Editing a nanobody against an anti-sigma F factor antagonist

The binder covers the edge of a beta sheet and parts of the neighbouring helices on its target, the anti-sigma F factor antagonist from Bacillota. Every structure and binding effect here comes from computation, not measurement.

Target: MEIEKLICDDCLIMRLRGELDHHQAEQVRAAADEALQDKGLQRLILNLGGLSFMDSAGIGVILGRYKQMQQRQGQMAICEIPRAVAKVLEISGIPRVIPFYKSEIEALRQTARGAAVKRRARQR

Starting nanobody: QVQLQESGGGLVQPGGSLRLSCAASGDISSALESGWYRQSPGKQRELVATILQSGIKFHVYSVKGRFTISRENAKNAWYLQMNSLKPEDTGVYYCHALEPGEGISWGQGTQVTVSS

Numbering is sequential along each chain, not by an antibody scheme. At the start, binder H59 and Y61 form backbone hydrogen bonds with target I7 and K5. Binder L47 and V60 rest on target L6, and binder K64 makes a salt bridge with target D38. In CDR2, L52 lies against target I105, while F58 contacts target C8, I13, I105 and L108. Each variant is built on and compared with the best design so far, the incumbent.

1. Is L52R predicted to bind better or worse than the incumbent? Result: Far worse. Binder L52 rests on helix residue I105 of the target, and with arginine no reliable pose emerges. A long, charged side chain is probably a poor partner for that hydrocarbon surface.

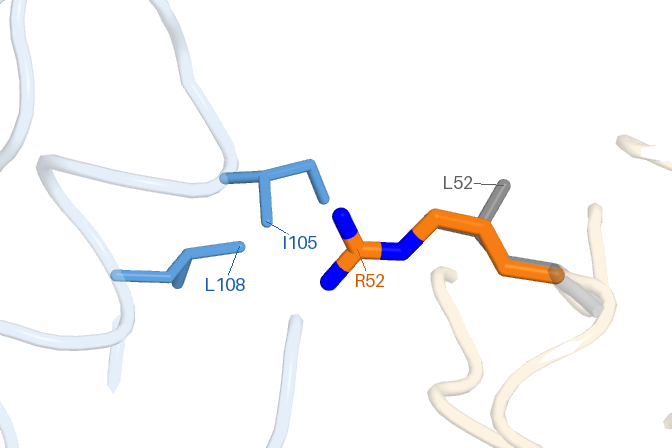
L52R overlaid on the earlier pose near target I105 and L108, with the old side chain gray, the new one orange and target residues blue. Each close-up shows one of several predicted models, with close polar atoms joined by dashes; a bond that most other predictions lack is treated as absent in the text.

2. Does H59A compromise recognition of the target? Result: Yes, predicted recognition suffers badly. The model no longer places the binder confidently. This CDR2 histidine bonds to target I7 through its backbone, which alanine also has, so that contact alone doesn't explain the loss.

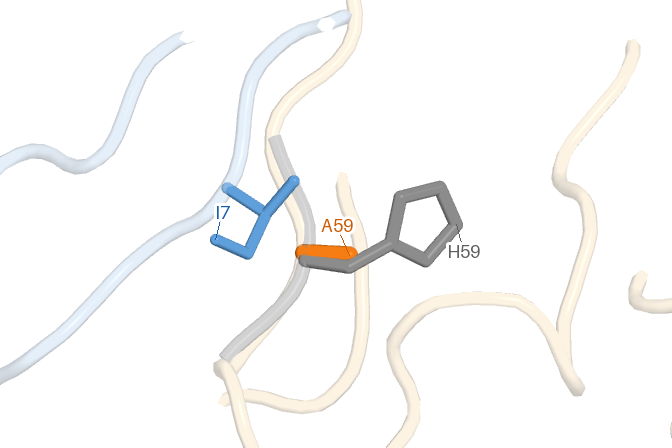
H59A beside target I7.

3. How do L52F, I56V and F58Y together change affinity? Result: They are predicted to lower it sharply. The pose becomes uncertain. These CDR2 edits add bulk against target I105, trim a side chain near target C8 and put a hydroxyl into a hydrophobic patch, but their effects can't be separated here.

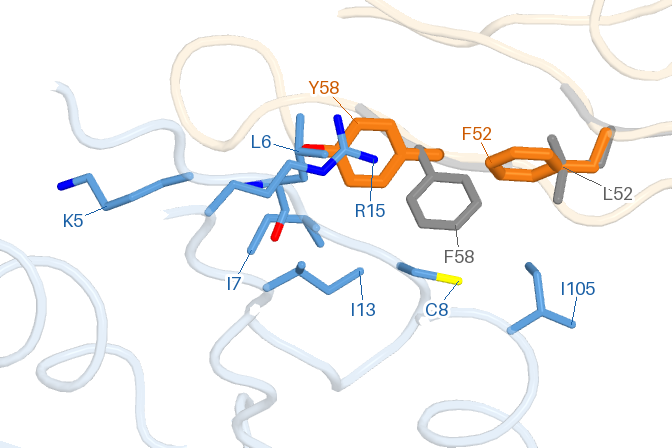
F58Y and L52F overlaid on the earlier pose, near target C8, I13 and I105.

4. Does L52T bind better or worse? Result: Worse; predicted binding drops. No dependable pose is found. Threonine is shorter and more polar than leucine, and probably covers target I105 less well.

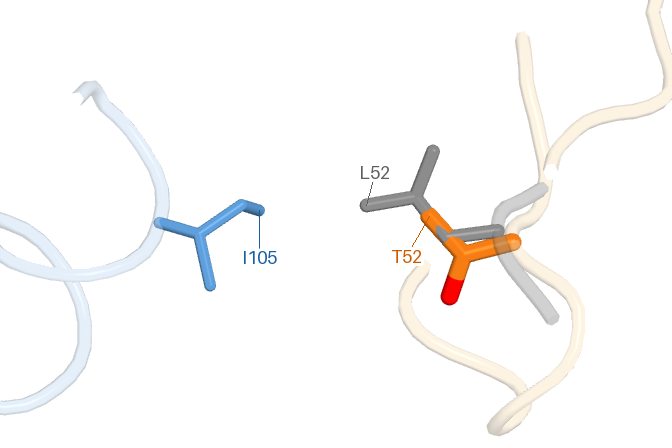
L52T overlaid on the earlier pose beside target I105.

5. Does L52D compromise recognition? Result: Yes, modelled recognition is weaker. Leucine's contact with target I105 again gives way to an uncertain pose. With positive, neutral polar and negative replacements all losing, the position appears to need a hydrophobic side chain.

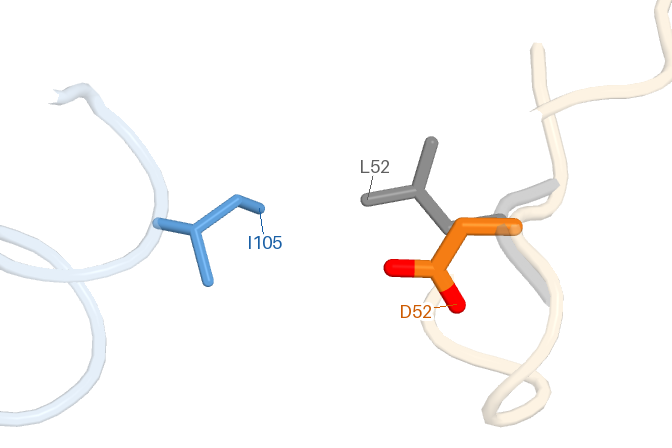
L52D overlaid on the earlier pose beside target I105.

6. How does I56K change affinity? Result: It is expected to fall steeply. Binder I56 only grazes target C8, yet lysine leaves the complex without a trustworthy pose. Burying a charge near target C8 and L108 may be costly.

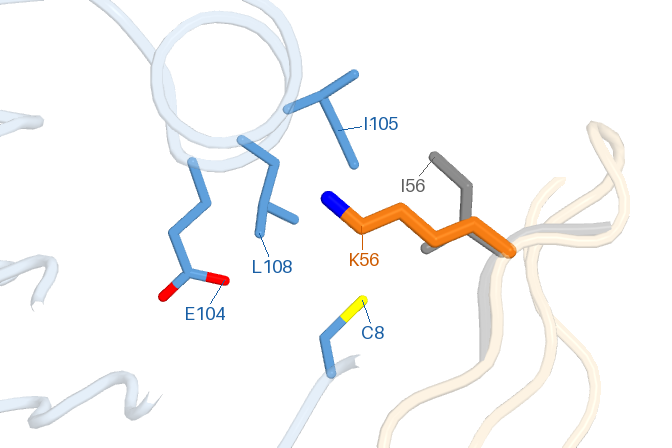
I56K overlaid on the earlier pose among target C8, E104, I105 and L108.

7. Does K57A bind better or worse? Result: Worse, by the prediction. This CDR2 lysine just brushes target I7 and C8, but with alanine the binder's placement is doubtful. Such faint contacts don't account for the drop.

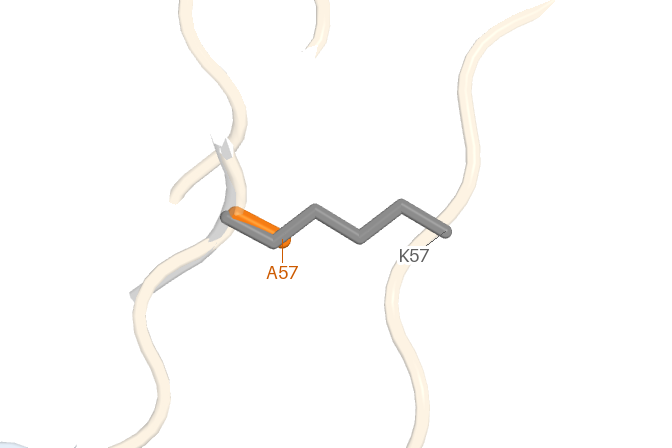
K57A overlaid on the earlier pose, with no target residue close enough to draw.

8. Does I56V compromise recognition? Result: No, predicted recognition is about the same. Valine keeps the light touch on target C8 and also skims L108. It stays hydrophobic and branched, and seems to give up little. That points to the other edits, or the combination, as the trouble in variant 3.

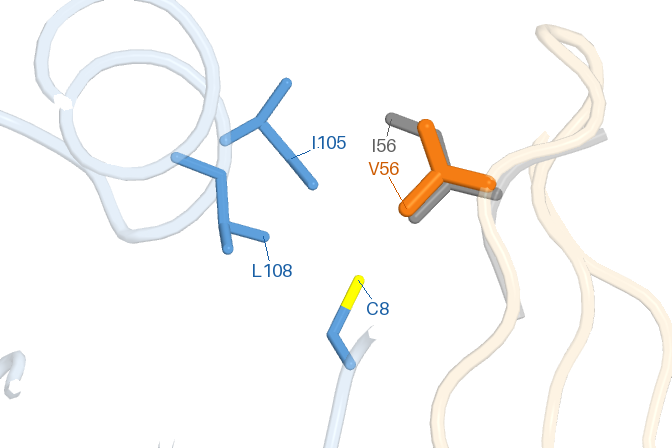
I56V near target C8, I105 and L108.

9. How does F58P change affinity? Result: It is predicted to raise it, and this variant becomes the incumbent. Proline trades the ring's contacts with target C8, I13, I105 and L108 for one with L6. Binder E33 gains a salt bridge to target R15, and binder Y37 and L47 reach target E4, the former by a hydrogen bond. Binder K64 lets go of target I7 and D38. Removing the ring may let the nanobody settle differently on the sheet.

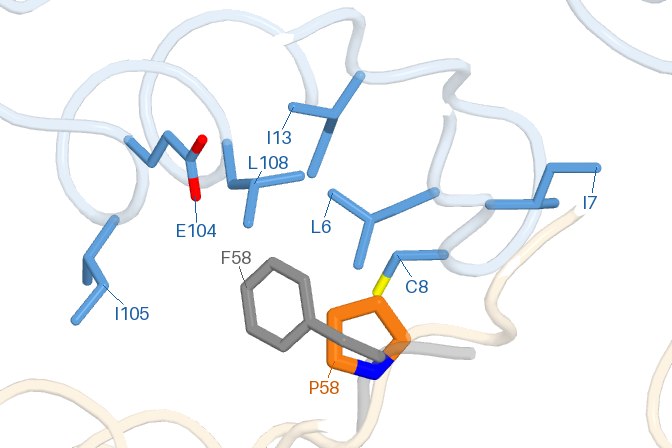
F58P with target L6, C8, I13, I105 and L108.

10. Does I56F bind better or worse than this incumbent? Result: Far worse; predicted binding drops heavily. Isoleucine only skims target C8 and L108, and phenylalanine yields no settled pose. The ring may not fit the arrangement adopted with P58.

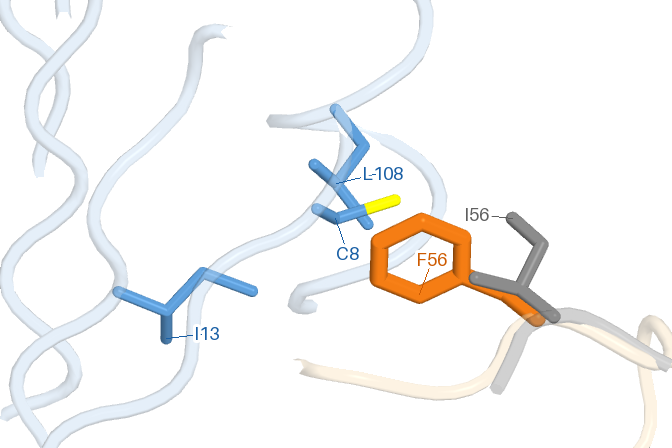
I56F overlaid on the earlier pose near target C8, I13 and L108.

11. Do A31F, P58L and G103E compromise recognition? Result: No, predicted recognition improves greatly, and all three edits carry forward. Binder L58 sits on target C8, I56 now presses against target L108, and K64 regains target I7 and D38. The contacts gained with target E4 and R15 disappear. Neither F31 in CDR1 nor E103 in CDR3 touches the target steadily. Leucine is therefore a plausible contributor, but no variant isolates it.

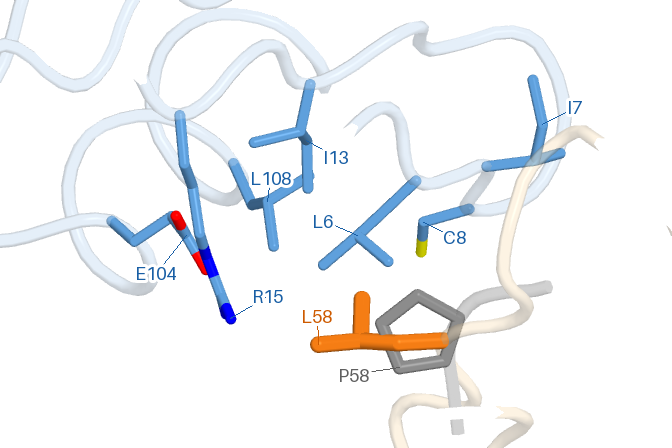
P58L with target L6, C8, I13 and L108.

12. How does L58I change affinity? Result: Predicted affinity is about unchanged, so L58 stays. Isoleucine keeps target C8 and adds L6, while binder I56 loses its close fit with target L108. The gain and loss may cancel.

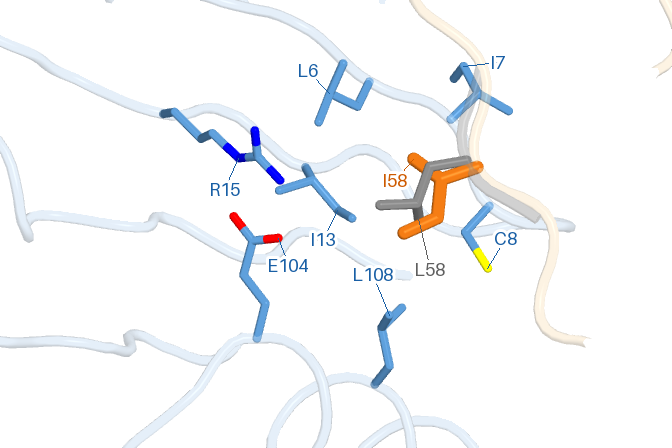
L58I with target L6, C8, I13 and L108.

13. With L52A, I56P and L58M, is binding better or worse? Result: Far worse in the model. Methionine reaches target L6, C8 and I13, but alanine loses I105, and proline gives up L108 and merely grazes C8 and D9. Binder H59 also replaces K64 in packing against target I7. Losing both helix contacts could explain the drop, though no single edit can be blamed.

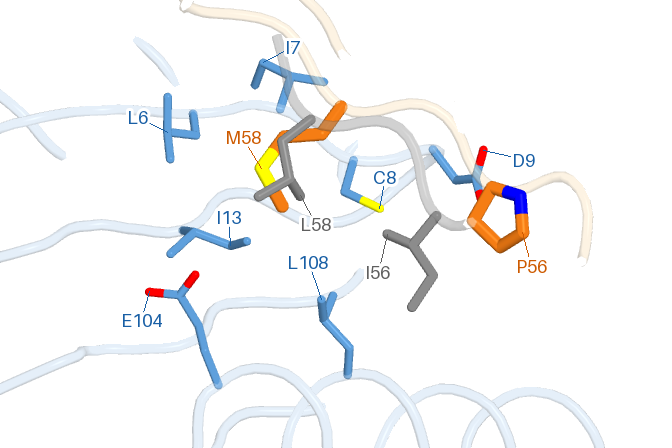
L58M and I56P near target L6, C8, D9, I13 and L108.

14. Do I56Y, L58D and H59I compromise recognition? Result: Yes, the predicted loss is large. No confident arrangement is found. Tyrosine brings bulk and a hydroxyl toward target L108, aspartate puts a charge by target C8, and isoleucine replaces the histidine paired with target I7. Any of them could contribute.

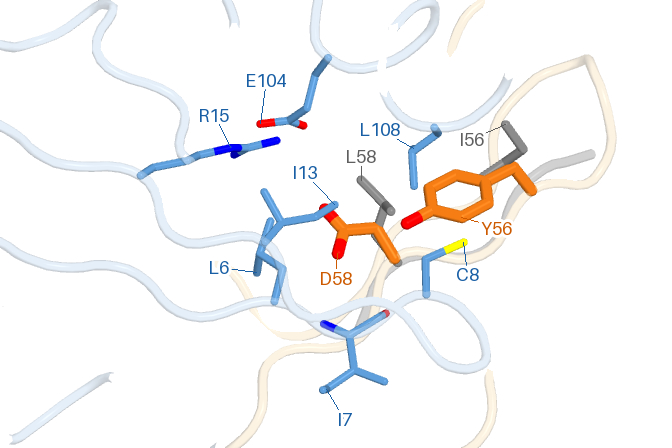
I56Y and L58D overlaid on the earlier pose near target C8, I13 and L108.

15. How do Q53R, K57A and E103G change affinity? Result: They are expected to lower it. Binder positions 53 and 103 have no steady target contact before or after, and A57 brushes target I7 and C8 as lysine does. The contacts offer no explanation, although K57A also loses alone in variant 7.

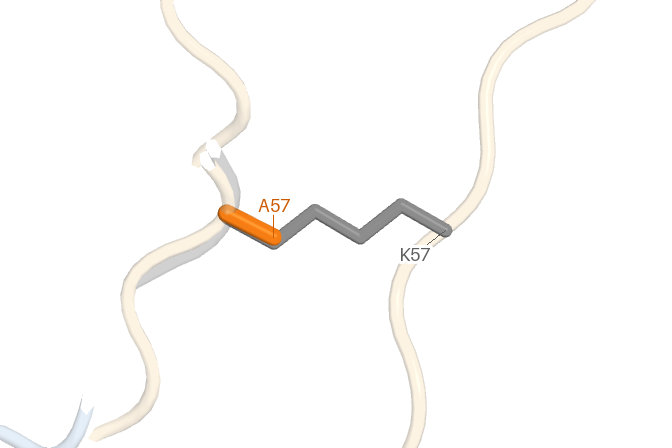
K57A, with no target residue close enough to draw.

16. Does I56R bind better or worse? Result: Far worse, as computed. Arginine swaps target L108 for C8 and comes close to target R43, another positive charge. Binder L52 loses target I105, and K64 loses target I7. Repulsion may add to the cost of putting a charge in this hydrophobic spot, which also fits the lysine result.

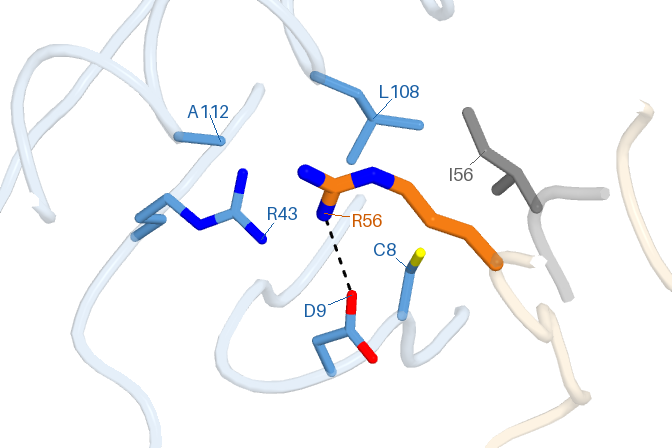
I56R among target C8, D9, R43, L108 and A112.

17. Does I56F compromise recognition on the current incumbent? Result: No, predicted recognition improves, and the edit is kept. Where isoleucine rests on target L108, the ring spans C8, L108 and R109, bridging strand and helix. The same edit loses heavily in variant 10, before A31F, P58L and G103E. Position 58 is the likeliest reason for the difference, since it shares this patch, but that is an inference.

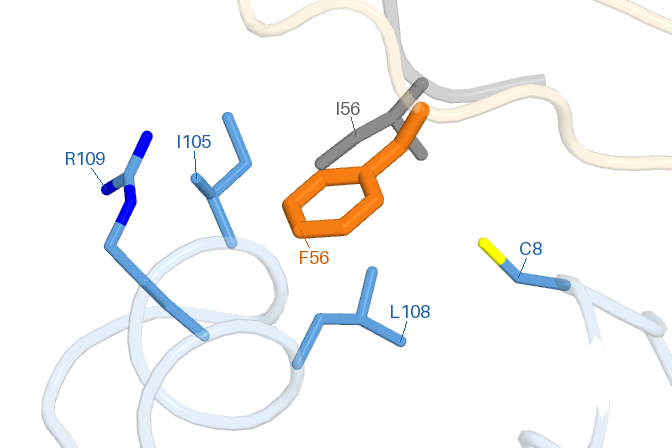
I56F with target C8, I105, L108 and R109.

The overall best is variant 17, which differs from the start by A31F, I56F, F58L and G103E. It has a confidently modelled interface and is predicted to bind far better than the starting nanobody.

Final nanobody: QVQLQESGGGLVQPGGSLRLSCAASGDISSFLESGWYRQSPGKQRELVATILQSGFKLHVYSVKGRFTISRENAKNAWYLQMNSLKPEDTGVYYCHALEPGEEISWGQGTQVTVSS

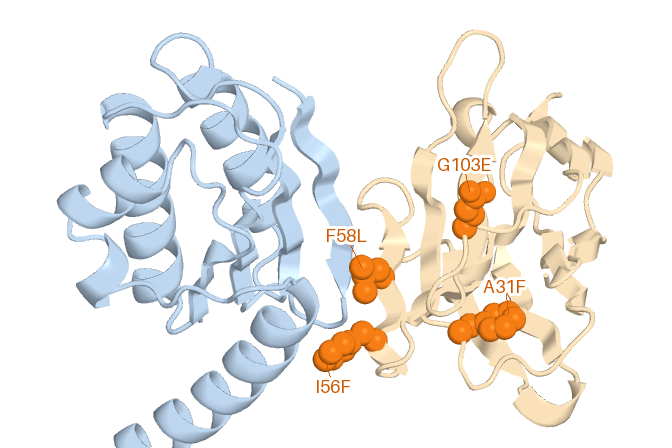
The final complex, with the target pale blue, the binder pale orange and side chains that differ from the start as orange spheres.

The predictions favor a binder that pairs with the target's strand and fills the hydrophobic patch beside it. Binder H59 and Y61 supply the backbone bonds to target I7 and K5, L47 and V60 cover target L6, and K64 meets target D38. Of these, only position 59 is varied, and the predictions favor keeping its histidine, along with nearby K57.

On the patch, they favor leucine at binder 52 against target I105, and leucine or isoleucine at 58 against target C8. At 56, phenylalanine does best, but it is shown to help only alongside L58, F31 and E103, and it fares badly in the P58 design. The edits to avoid are charged or small polar side chains at 52 and positive charges at 56.